How does a nanobody grip a surface that mixes aromatic rings, charged side chains and exposed backbone? Rings favor nonpolar cover, while charges and backbone groups need polar partners to replace the water they lose. The target here, an OB-fold nucleic acid binding protein (tRNA/helicase-type) from Thermoproteota, presents all three across its strands and loops. All structures and binding effects described here are computed, not measured.

Target sequence: MSESVTKIINLKPGMENINTAVRVLEALGTRTIDTKAGTRTLGEYIVGDDTGRVKLVVWGSKAGSLASGDVVEIRNAWVTVFKGEVQLNAGKNSSIEKLSDDAVPPADAIPDESPKAEGGAMPPRRPRSGGRFGGRGRGRGYR

Starting nanobody: QVQLVESGGGLVQPGRSLRLSCAASGYSIRFAYLAWYRQAPGKQRELVASIIYEDFTDYADSVKGRFTISRDNGKNTVYLQMNSLKPEDTAVYYCNVEDGLYWGQGTQVTVSS

Predicted starting complex, target first:
């Protein structure tokens, strides 16, 4: 009875208040970002369910709390897009709670599919957006 | 459909201030990666300022202390307060959401005497 959980393959840009059940497939490490305004810590993971895989970013005090093989419910998560990829995020107002190991398929049964950012076409990377190339070069002198 | 509409650009004298706005529709900015970029003629587009989760901000060295990025989640709007403007700040300024996924049309800022 997981009717309130969001499946990984259905994650899309703009989604928030996401509840999902996942297996941690890989721990990618933690990073600390120091600024004059303060320190921010994040942990990065690959997680999955029966529909696919996605990068998870865990912000704050929970950043290093997950290990490969963990099965968890994440509540109040959200999606961002970074470098053209959908990412799942959990922050201080999210919860991460252990589930029984059989709540999510084993790693070898989790598809190697990932949610897509909107469009599917190559997202534009400026500087060429807006038609600026060599000043006036619309179709002339460039390739 | 996602739309980002910049406003607030214009022609100003050096040392003056402008406030840019980027009103988003069709997408909540509440948790998004949000940024302002700029592009002067003949130059590459450059990141000016960004704001992420819990209002952690970052700035290009050339604008630190002069520019402030902020947002109002209730109005779904991102701002760039630009103080102590210099001629080298002259550019088209673009609002960006989700690291290149969505772009505004741009607003011109011209700083000259």
């Amino acid at each position: 009875m997981s009717e309130s959980v969001t499946k990984i393959i259905n994650l899309k840009p703009g989604m928030e208040n996401i509840n999902t059940a996942v297996r941690v497939l890989e721990a990618l490490g933690t990073r600390t970002i120091d600024t004059k305004a303060g320190t921010r810590t994040l942990g990065e993971y690959i997680v999955g369910d029966d529909t696919g895989r996605v990068k998870l970013v865990v912000w704050g005090s929970k950043a290093g709390s997950l290990a490969s093989g963990d099965v968890v419910e994440i509540r109040n998560a959200w999606v961002t897009v970074f470098k053209g990829e959908v990412q799942l995020n959990a922050g201080k107002n999210s919860s991460i709670e252990k589930l029984s190991d059989d709540a999510v398929p084993p790693a070898d049964a989790i598809p190697d599919e990932s949610p897509k950012a909107e469009g599917g076409a190559m997202p534009p990377r400026r500087p060429r957006s807006g038609g600026r190339f060599g000043g006036r070069g619309r179709g002339r002198g460039y390739r | 459909q996602v739309q980002l509409v910049e406003s607030g650009g214009g022609l100003v004298q050096p040392g003056r201030s402008l406030r840019l706005s980027c009103a988003a529709s069709g997408y909540s900015i509440r948790f998004a990666y949000l940024a302002w970029y700029r592009q002067a003629p003949g130059k590459q587009r450059e990141l000016v300022a960004s704001i992420i989760y819990e209002d952690f901000t970052d700035y290009a060295d050339s604008v630190k202390g002069r520019f402030t990025i902020s947002r109002d989640n209730g109005k779904n709007t991102v701002y760039l307060q630009m103080n102590s403007l210099k001629p080298e700040d002259t550019a088209v300024y673009y609002c960006n959401v989700e690291d290149g996924l969505y772009w505004g049309q741009g607003t011109q800022v011209t700083v000259s005497s």

Residues are numbered sequentially along each chain, not by an antibody scheme. Each variant is built on, and compared with, the best design so far.

Problem: In CDR1, the binder's F31 rests against the target's E16 and W78. What does F to D at position 31 do?

Solution: Predicted affinity falls. D31 still touches W78 but brings a negative charge close to E16. That repulsion probably outweighs the contacts gained elsewhere as the binder shifts.

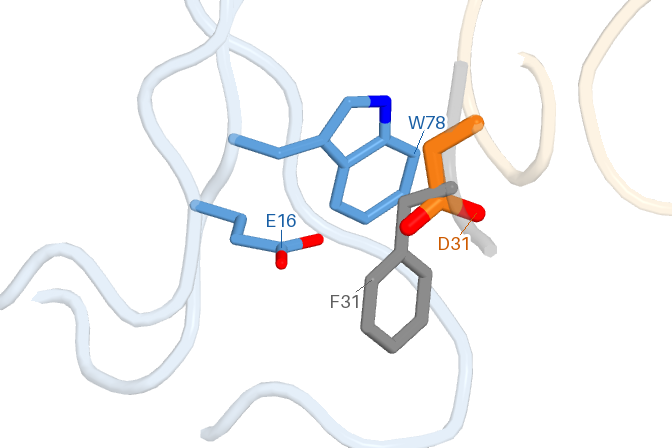
F to D at position 31 beside E16 and W78, with the old side chain gray, the new one orange and target residues blue. In every panel, a dashed line is a polar contact in that particular model; the discussion ignores those that don't recur across predictions.

Problem: CDR2's E54 forms a salt bridge with the target's R40. How does the shorter acid fare, with E to D at position 54?

Solution: The variant is predicted to bind more tightly, and the mutation is carried forward. In a shifted pose, D54 pairs with both R40 and the target's K92, and the second salt bridge plausibly explains the gain.

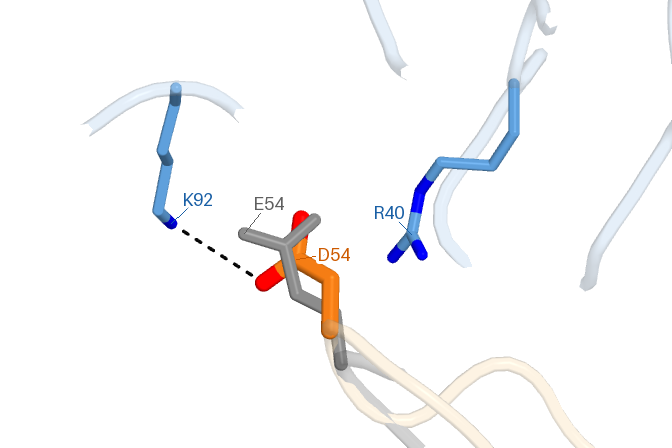
E to D at position 54, with target residues R40 and K92.

Problem: CDR3's D99 touches the target's F82 and hydrogen-bonds to the backbone of K83. What follows from D to S at position 99?

Solution: It ranks lower. S99 keeps both interactions, and the binder's W103 even reaches the target's R125, so the contacts do not explain the drop. A negative charge near K83 may be useful.

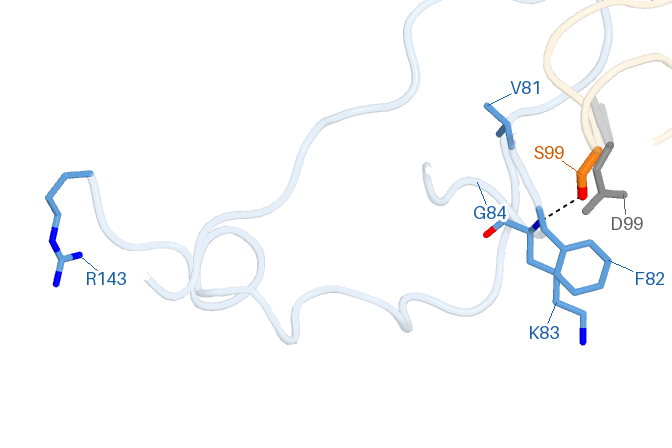
D to S at position 99, with the target's V81 through G84.

Problem: The binder's Y33, in CDR1, also touches the target's F82. What about Y to W at position 33, together with D to Y at position 99?

Solution: Predicted affinity decreases. W33 finds no stable partner, while Y99 lies against F82 and K83 without the backbone hydrogen bond. Either loss could be responsible.

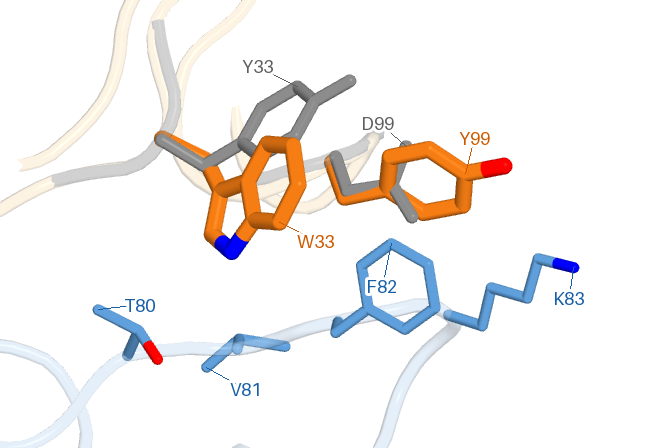
Y to W at position 33 and D to Y at position 99 near F82 and K83, with the old binder laid onto the new pose.

Problem: CDR1's Y27 covers the target's P13 and G14, hydrogen-bonding to the G14 backbone. CDR2's Y53 meets the target's W59, W78 and G91 and bonds to the K92 backbone. What happens with Y to L at position 27 and Y to V at position 53?

Solution: The pair is predicted to be severely damaging, and the binder can no longer be placed reliably. Both replacements lack a ring and a hydroxyl, which likely matters, though their effects cannot be separated.

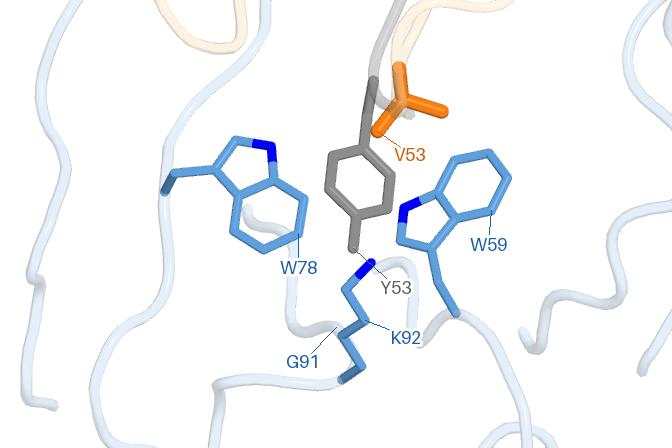
Y to V at position 53, with the target's W59, W78, G91 and K92.

Problem: CDR3's E98 lies along the target's T80 and V81 and hydrogen-bonds to the V81 backbone. What does reversing its charge do, with E to K at position 98?

Solution: Predicted affinity falls sharply, and no dependable binding geometry emerges. A carboxylate can accept a hydrogen bond from a backbone NH, whereas lysine's charged tip cannot, so an anchor is probably lost.

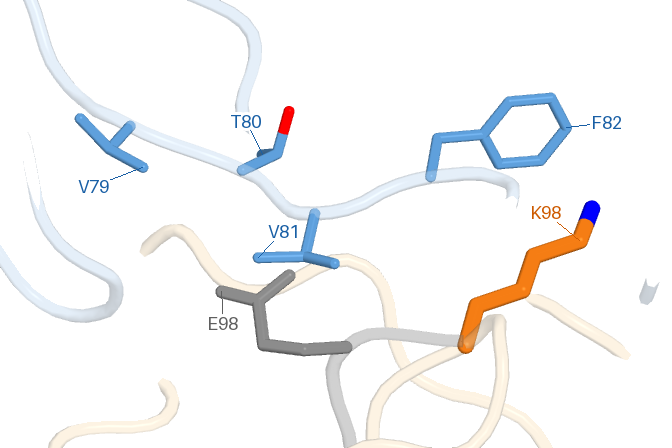
E to K at position 98 near T80 and V81, with the variant laid onto the earlier design's pose.

Problem: CDR1's I29 has no lasting target contact, while CDR2's F56 touches the target's I33 and T35. How do I to V at position 29 and F to I at position 56 fare?

Solution: Predicted affinity rises, and both mutations are kept. V29 stays out of contact, while I56 retains I33 and T35 and adds R40 and W59. The branched side chain may fit these strands better, although neither mutation is tested alone.

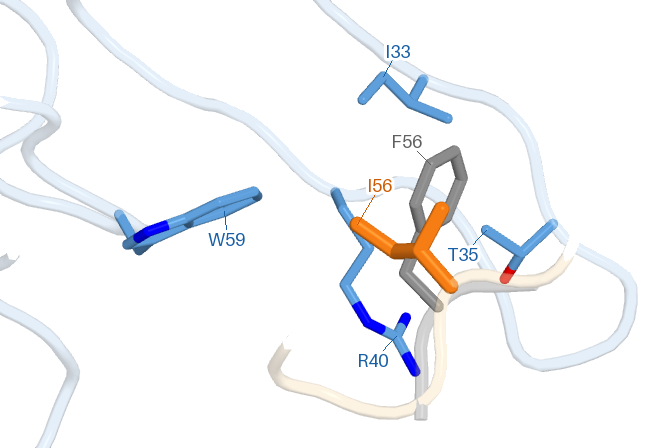
F to I at position 56, with the target's I33, T35, R40 and W59.

Problem: The binder's Y53 sits against two target tryptophans, and G100 in CDR3 has no regular partner. What comes of Y to W at position 53 with G to A at position 100?

Solution: This variant is predicted to bind much more weakly. W53 keeps the nonpolar contacts but loses the hydrogen bond to K92. A100 touches the target's F133, and I56 slips off I33. A ring alone may be insufficient at 53, though the alanine could share the blame.

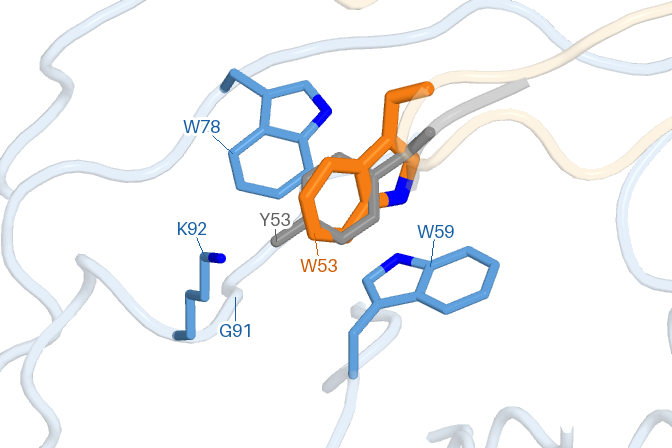
Y to W at position 53, with the target's W59, W78, G91 and K92.

Problem: In CDR2, I52 now touches the target's W59 and Y142, while D58 has no steady partner. What about I to Y at position 52 and D to G at position 58?

Solution: The combination ranks lower. Neither new residue holds a target contact. Tyrosine may fit poorly beside W59, or glycine may loosen the binder's backbone.

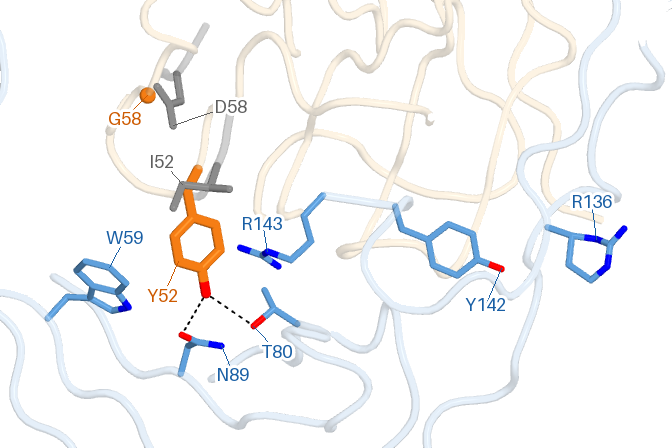
I to Y at position 52 and D to G at position 58, with target residues including W59 and Y142.

Problem: The binder's Y33 leans on the target's F82. What does removing its hydroxyl do, with Y to F at position 33?

Solution: The mutation is predicted to be tolerated, ranking about the same, and is not adopted. F33 still touches F82, suggesting that the hydroxyl contributes little.

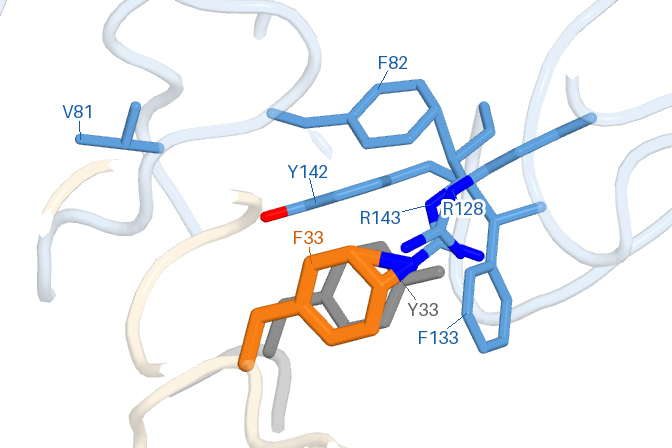
Y to F at position 33, with target residues including V81 and F82.

Problem: CDR2's S50 makes no consistent target contact, while E98 bonds to the target's V81. How do S to N at position 50 and E to W at position 98 fare?

Solution: Predicted affinity drops steeply, leaving the binder's placement uncertain. Given the lysine result, losing the acid at 98 is the likelier cause, but N50 may contribute.

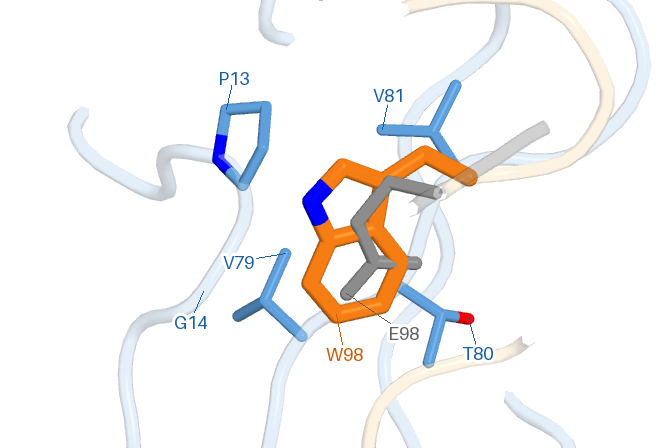
E to W at position 98, with target residues including T80 and V81.

Problem: CDR3's L101 touches the target's P13, E118 and G119, and Y53 bonds to the K92 backbone. What follows from Y to L at position 53 with L to P at position 101?

Solution: The variant ranks far lower, with no trustworthy model of the complex. Leucine cannot supply tyrosine's hydrogen bond, and proline may distort CDR3. Either could suffice.

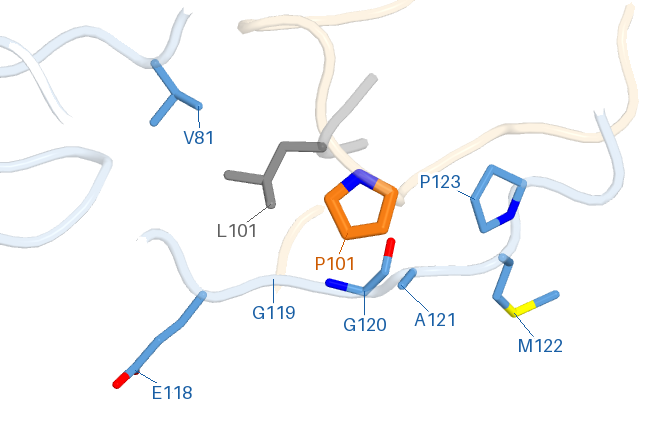
L to P at position 101 near V81, E118 and G119, with the variant laid onto the earlier design's pose.

Problem: The binder's I52 contacts the target's W59 and Y142. What does its isomer do, with I to L at position 52?

Solution: It is predicted to bind more weakly. L52 holds neither contact, so side-chain shape seems to matter here beyond hydrophobicity.

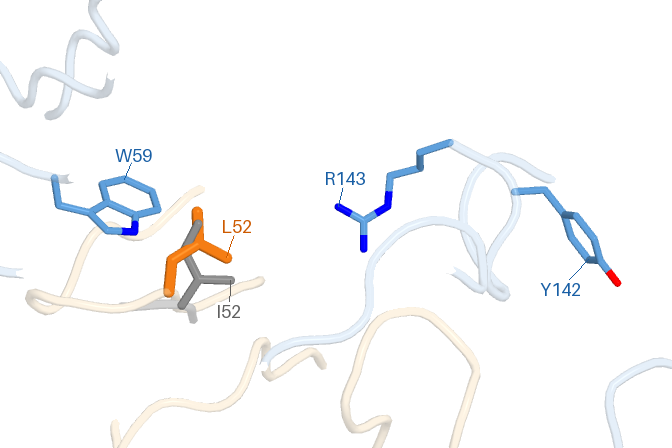
I to L at position 52, with the target's W59, Y142 and R143.

Problem: The binder's Y27 lies over the target's P13 and G14, bonding to the latter. What happens with Y to K at position 27?

Solution: Predicted affinity decreases greatly. K27 touches only G14 and makes no hydrogen bond to it. As the binder shifts, Y53 also loses G91 and its bond to K92, suggesting that Y27 helps position the whole interface.

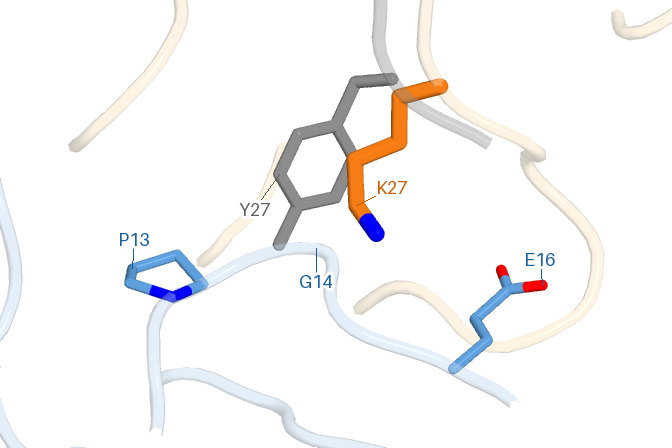
Y to K at position 27, with the target's P13, G14 and E16.

Problem: The binder's Y33 meets the target's F82, and S50 has no steady partner. How do Y to N at position 33 and S to R at position 50 fare?

Solution: The pair is predicted to be advantageous and is kept. N33 touches the target's T80 and hydrogen-bonds to the V81 backbone. R50 makes no stable contact, and I52 leaves W59. The new hydrogen bond is a plausible cause, but an indirect effect of R50 cannot be excluded.

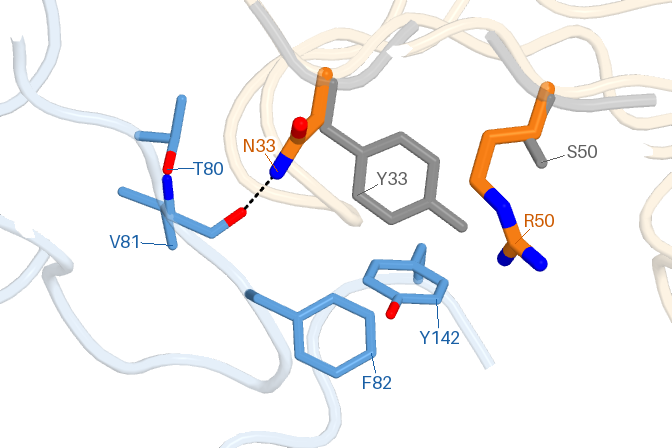
Y to N at position 33 and S to R at position 50, with the target's T80, V81, F82 and Y142.

This variant is the best overall, combining V29, N33, R50, D54 and I56. It is predicted to bind far more tightly than the starting nanobody, with a confidently modelled interface.

Final nanobody: QVQLVESGGGLVQPGRSLRLSCAASGYSVRFANLAWYRQAPGKQRELVARIIYDDITDYADSVKGRFTISRDNGKNTVYLQMNSLKPEDTAVYYCNVEDGLYWGQGTQVTVSS

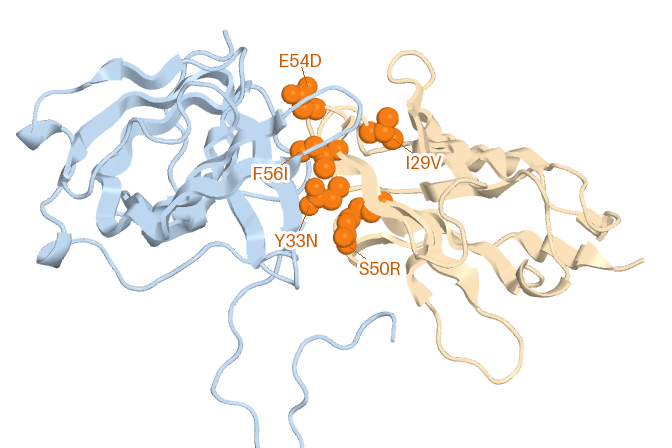
The final complex, with the target pale blue, the binder pale orange and side chains that differ from the start as orange spheres.

The predictions favor a binder that pairs nonpolar contact with hydrogen bonds to the target's backbone. That means tyrosine at 27 for the target's P13 and G14, and tyrosine at 53 for W59, W78 and the K92 backbone. Along the target's T80 to K83 stretch, they favor glutamate at 98, aspartate at 99 and asparagine at 33, the last tested only alongside R50.

Near the target's R40, the preferred residues are a short acid at 54 and, in the company of V29, isoleucine at 56. Isoleucine also beats leucine at 52, although its W59 contact is absent from the final model. Beside the target's E16, the binder keeps R30 for a salt bridge and F31 for nonpolar cover. The changes to avoid are an acid at 31, a positive charge at 27 or 98, and replacements that give up a hydrogen bond to the target's backbone.